# Fitting a helical minibinder to ribosomal protein uS10

An exposed strand edge poses a mixed chemical problem: its backbone needs hydrogen-bond partners, while the nonpolar side chains beside it favor burial. This site on small ribosomal subunit protein uS10, from the Parcubacteria group, combined such an edge with a helix, a connecting loop and several acidic side chains.

Target sequence: MESAHRLRIRVRAYEHGVLDGATKQIIDVAARHNAEVIGPVPLPIDIKKYTVNRAAFIDKDSREQFEMRIHKRMIDILNPAPKVIEALTNIDLPSGVSIDVKMM

Starting binder, 67 residues: DEILSEFDADVQNMRLRVRLALIAGKYMGDKEFAKRVLKKLKKKYGNLKDYKKLAKKYKKEFIEILQ

Co-folded model of the target and the binder:
Amino acid sequence: MESAHRLRIRVRAYEHGVLDGATKQIIDVAARHNAEVIGPVPLPIDIKKYTVNRAAFIDKDSREQFEMRIHKRMIDILNPAPKVIEALTNIDLPSGVSIDVKMM
Amino acid sequence: DEILSEFDADVQNMRLRVRLALIAGKYMGDKEFAKRVLKKLKKKYGNLKDYKKLAKKYKKEFIEILQ
């Protein structure tokens, strides 16, 4: 009658292919250690907009807006064994990925 | 396909490993593993701003595991 825990991993990337690769690495490790996995769940993309002023010779009312799209996935590992956590520490993530991990 | 500093592989691998080590120590009781990982990370990344930020955020857990 022990409490259930889940390890929630949120993966973010600007490139869809990089995101897919990173999520595959995580899922492959969990599967190799017979962990129960939920996901990957695609999450809505984040759009970050940046406003910059031009140099001093440019009209002060001129603004440029840049848009960056961040793709997201969520993976839950149910009741992870210590071996699963240890195996995950050995993953080498590619450049272009941001990771958040939390135990629930 | 711009790569920002917050998506740097070394930084993100360090962040992942710190978080997993803290989880192993706190929730799995695997304190010796957590200590090994955190010591290695401190040696390799201890001067990084992002490492110091994580160590400050989780100060209590770091102290418990490293002591």

All structures and effects on binding were computed, and none was measured.

## 1. R17Q

For the R17Q variant, the predicted strength of binding persisted. In the binder's second helix, Arg17 had formed a salt bridge with target Asp92 and hydrogen bonds to the backbone of Thr89 and Ile91. Glutamine kept only the packing against Thr89. Binder Asn13 gained a hydrogen bond to target Asp92, which may have compensated. The mutation was not kept.

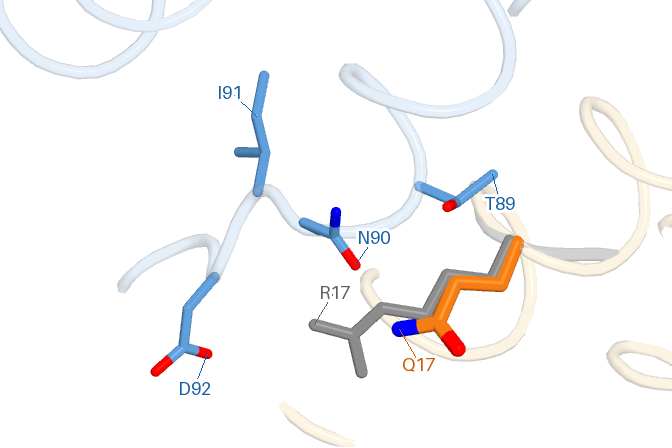
R17Q beside target Thr89, Ile91 and Asp92, with the old side chain gray, the new one orange and target residues blue. The close-ups each come from a single predicted structure, whose polar contacts are dashed; the text counts only contacts that most of the models share.

## 2. D30N

The D30N mutant looked like a wash in the prediction. Asp30, in a binder loop, had sat near the similarly charged target Glu86, and asparagine replaced that pairing with a hydrogen bond. Perhaps the repulsion had cost little to begin with. Asp30 stayed.

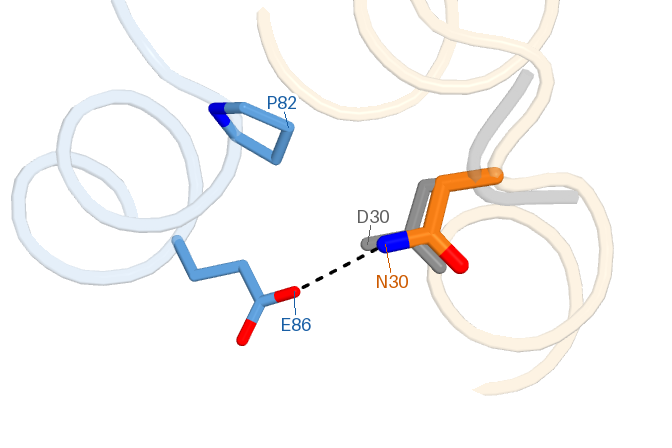
D30N near target Pro82 and Glu86.

## 3. A9L

The computed verdict on A9L was that binding worsened greatly. Ala9, in the binder's second helix, had rested against target Ser95, whereas leucine met Leu93. Binder Phe7 and Arg15 lost their hydrogen bonds to the target backbone, and Asn13 left target Asp92, although binder Val37 reached target Thr89. The extra bulk probably shifted the binder, and alanine was retained.

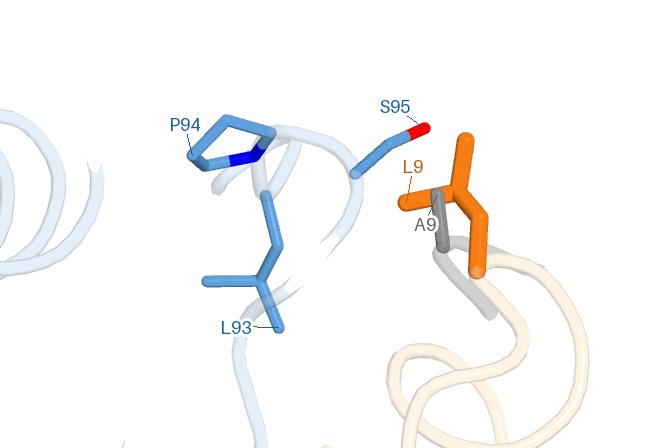
A9L beside target Leu93, Pro94 and Ser95.

## 4. D1R

Next came D1R, which did not appreciably change predicted binding. Neither aspartate nor arginine at the binder's N-terminus made lasting contact with the target, so the charge reversal apparently had little to act on. It was not carried forward.

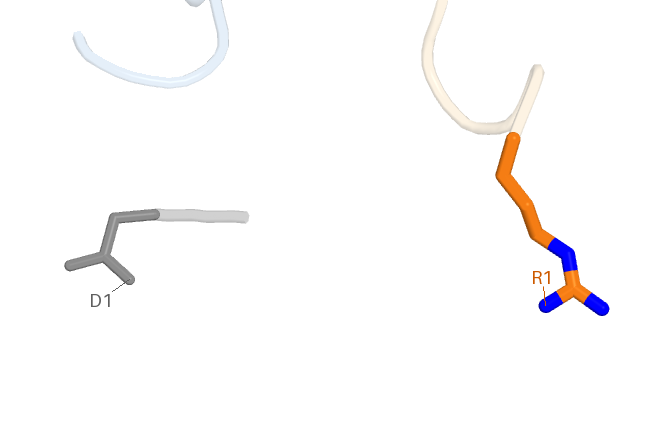
D1R, with the old binder laid onto the new pose and no target residue near enough to draw.

## 5. Q12F

Adding Q12F was predicted to make binding far weaker. Gln12, in the binder's second helix, had lain against target Ser98 and hydrogen-bonded to the backbone of Ile99. A phenyl ring cannot supply that bond, a plausible reason for the loss, but the variant could not be placed reliably enough to read its contacts. Glutamine stayed.

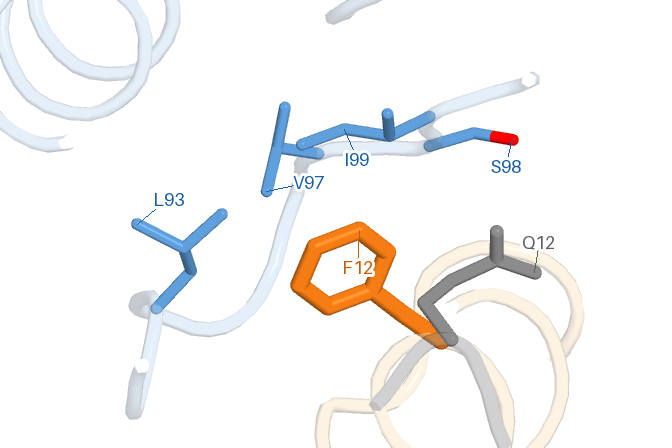
Q12F with target Leu93, Val97, Ser98 and Ile99.

## 6. N13D

With N13D, the modelled strength of binding shrank. Binder Asn13 had touched target Asp92 and Leu93 and hydrogen-bonded to the latter's backbone. Aspartate held no stable contact, perhaps because it lacks the amide donor and would repel Asp92. Binder Phe7, Gln12 and Arg15 also lost hydrogen bonds to the target backbone. New packing elsewhere, against target Tyr50 and Val101, did not rescue the variant.

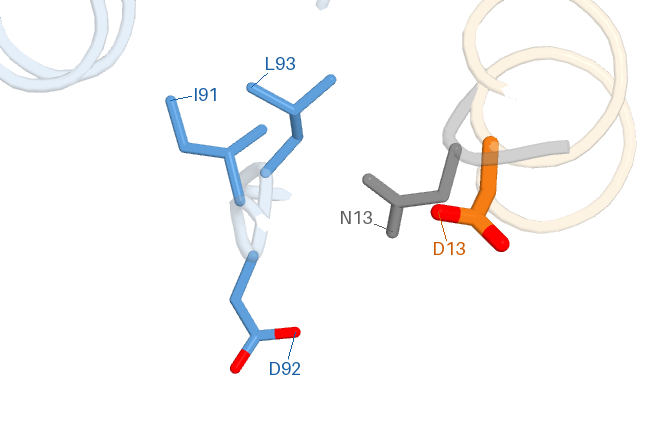
N13D beside target Ile91, Asp92 and Leu93.

## 7. I23R

The I23R mutant looked like a long step backward in the prediction. Ile23, farther along the binder's second helix, had nestled against target Leu7 and Met103. Placing a charge among those nonpolar side chains was probably costly, though the new arrangement was too uncertain to confirm this. Isoleucine remained.

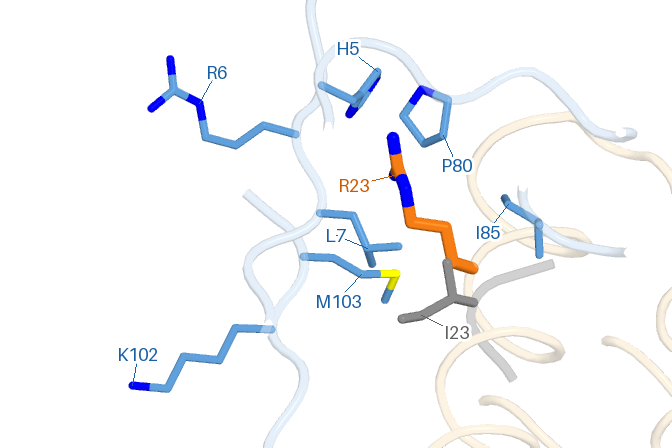
I23R with target residues including His5, Leu7, Ile85 and Met103.

## 8. R19L

For R19L, the computed verdict was improved binding. Arg19, in the binder's second helix, had hydrogen-bonded to the backbone of target Val101, and leucine packed against that residue instead. Nonpolar contact may have been worth more here than a bond from a flexible, strongly hydrated side chain. This variant became the best design so far.

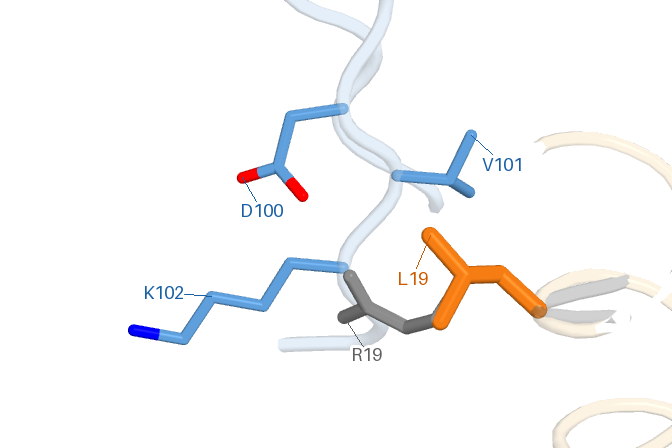
R19L beside target Asp100, Val101 and Lys102.

## 9. F33N

Then came F33N, which hurt predicted binding relative to the R19L design. From the binder's third helix, Phe33 had covered target Glu86 and Thr89. The smaller, polar asparagine made no lasting contact. Binder Asp30 no longer sat near target Glu86, but any relief apparently fell short of replacing the ring's packing. Phe33 was retained.

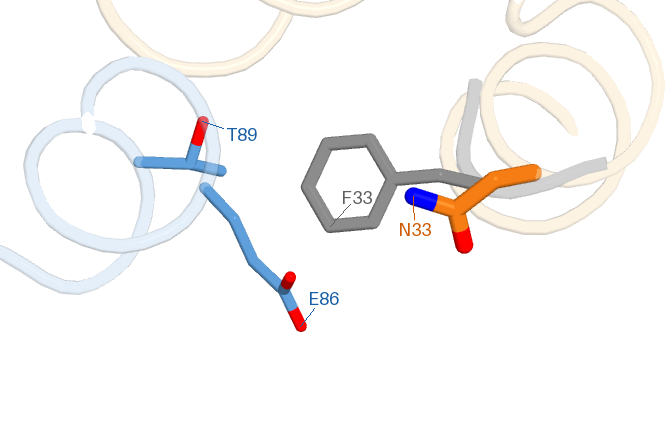
F33N near target Glu86 and Thr89.

## 10. R15E

Introducing R15E made predicted binding much weaker. Binder Arg15 had gripped the target strand through a salt bridge with Asp100 and a hydrogen bond to the Ile99 backbone. Glutamate kept neither and was probably repelled by Asp100. Binder Leu16 also lost its packing on target Ile99. Despite new links from binder Glu6 to target Lys48 and binder Gln12 to target Ser98, the variant was dropped.

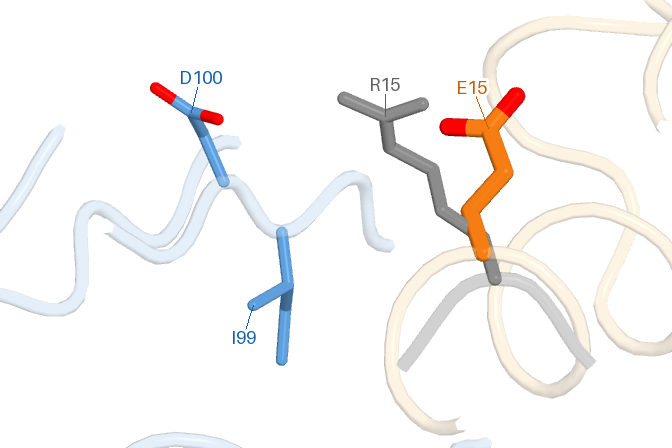
R15E beside target Ile99 and Asp100.

## 11. I3E

For the I3E variant, the predicted strength of binding grew. Neither residue at this position in the binder's first helix touched the target consistently, but nearby binder Glu6 gained a backbone hydrogen bond to target Ser98. The helix may have settled differently, although the contacts offered no direct explanation. I3E joined R19L in the best design so far.

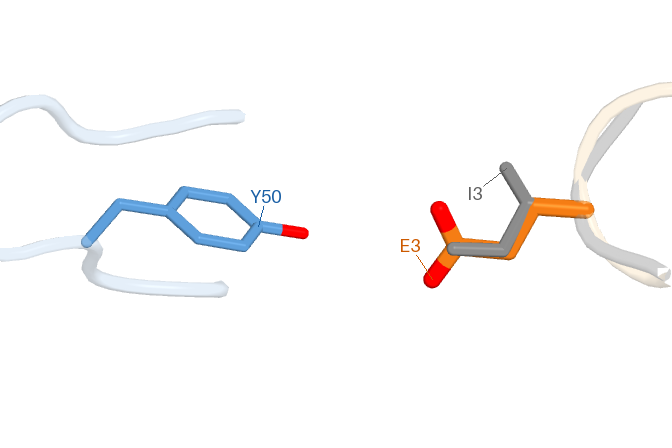
I3E with target Tyr50.

## 12. A24W

Against that double mutant, A24W looked like a step backward in the prediction. Ala24, in the binder's second helix, had only grazed target Ile85. Tryptophan reached Pro82, Ile85 and Glu86, but binder Phe33 lost its hold on target Glu86 and Thr89. The new ring seemed to gain its contacts at a neighbor's expense, and it was not kept.

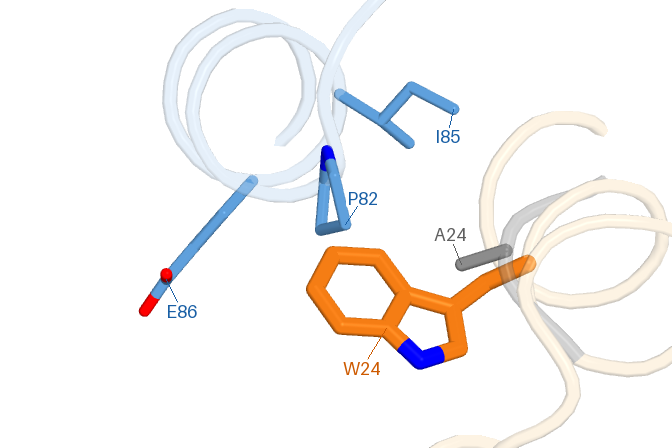
A24W beside target Pro82, Ile85 and Glu86.

## 13. L19W

The computed verdict on L19W was steady binding. Like leucine, tryptophan lay against target Val101, and it also reached Asp100. Meanwhile, binder Ile23 lost contact with target Leu7 and Lys102. Gain and loss may have cancelled, and Leu19 stayed.

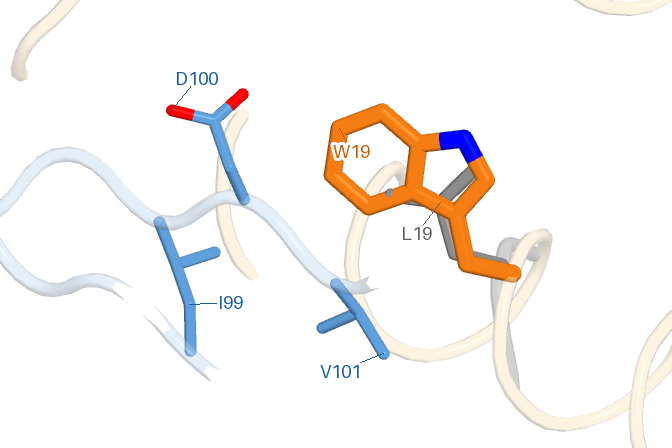
L19W beside target Ile99, Asp100 and Val101.

## 14. A24V

The next mutation, A24V, hurt predicted binding. Valine turned alanine's faint touch on target Ile85 into real packing, and binder Leu20 reached target Leu7. Yet binder Phe33 again came away from target Thr89. Together with the tryptophan result, this suggested that even modest bulk here disturbed the neighboring fit. Alanine was retained.

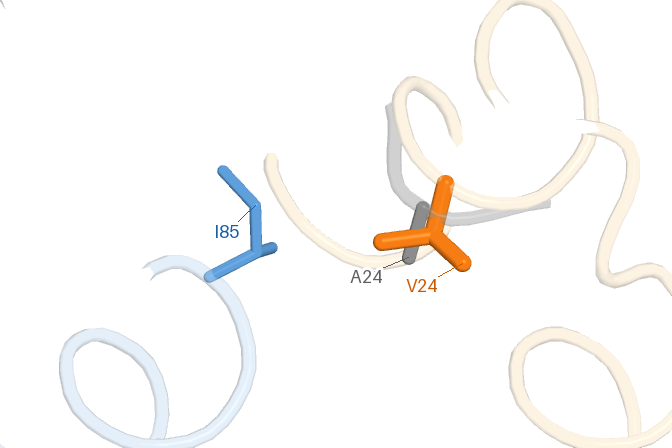
A24V beside target Ile85.

## 15. F33K

Adding F33K was predicted to make binding weaker. Lysine exchanged the ring's packing on target Glu86 and Thr89 for a salt bridge with Glu86. Binder Leu20 also gained contact with target Leu7, and binder Asp30 no longer lay near Glu86. Since asparagine had also fared worse, the position appeared to favor broad nonpolar contact, even over a complementary charge. Phenylalanine stayed.

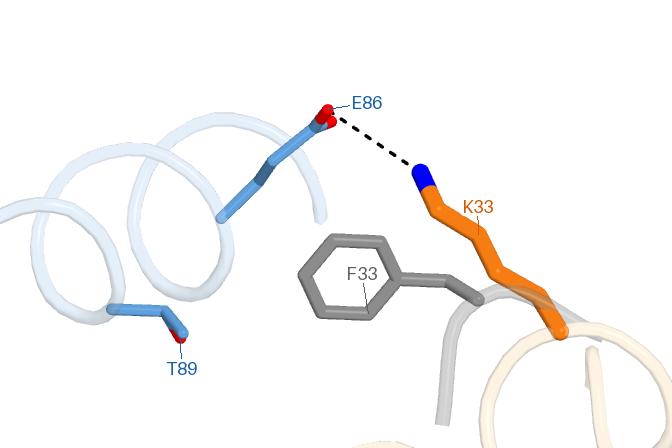
F33K near target Glu86 and Thr89.

## 16. M28Y

With M28Y, the modelled strength of binding held. Met28, late in the binder's second helix, had rested on target Pro82 and Ile85. Tyrosine preserved those contacts, reached Met103 and hydrogen-bonded to the Pro80 backbone. Binder Ile23, however, lost target Leu7 and Lys102, possibly offsetting the gains. The mutation was not kept.

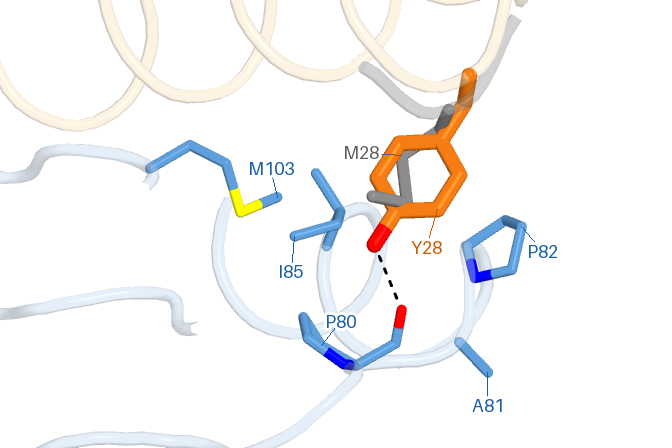
M28Y with target Pro80, Pro82, Ile85 and Met103.

## What this target wants from a binder

The best design overall carried I3E and R19L. It was predicted to bind better than the starting design, with a confidently modelled interface.

Final sequence: DEELSEFDADVQNMRLRVLLALIAGKYMGDKEFAKRVLKKLKKKYGNLKDYKKLAKKYKKEFIEILQ

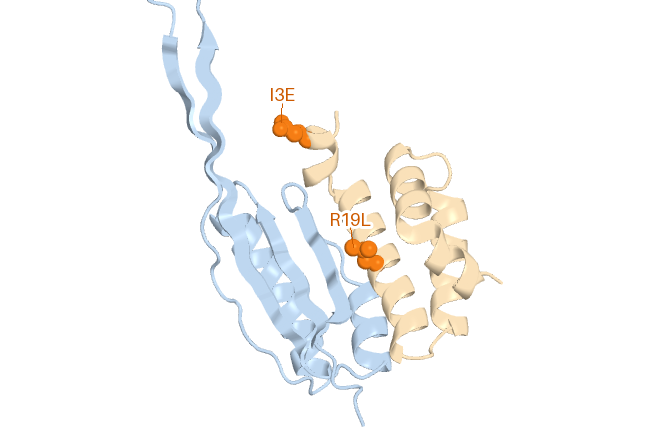
The final complex, with the target pale blue, the binder pale orange and the side chains changed by I3E and R19L as orange spheres.

The predictions favored a binder whose second helix offered hydrogen-bonding side chains to the target backbone: Gln12 and Arg15 at target Ile99, and Asn13 at target Leu93. Arg15 also matched the charge of target Asp100. In the first helix, binder Glu6 paired with target Arg12 and binder Phe7 packed around target Gly96, though neither was varied.

Farther along, the predictions favored nonpolar binder residues: leucine or tryptophan at 19 against target Val101, Ile23 against target Leu7 and Met103, and Phe33 over target Glu86 and Thr89. Binder Leu16, Leu20 and Tyr27 extended this surface but went untested.

The changes to avoid, by the same predictions, were added bulk at binder Ala9 or Ala24, an aromatic ring at 12, acids at 13 or 15, arginine at 23 and polar replacements at 33. Extra contacts at a mutated position often brought no predicted gain when neighboring residues lost theirs.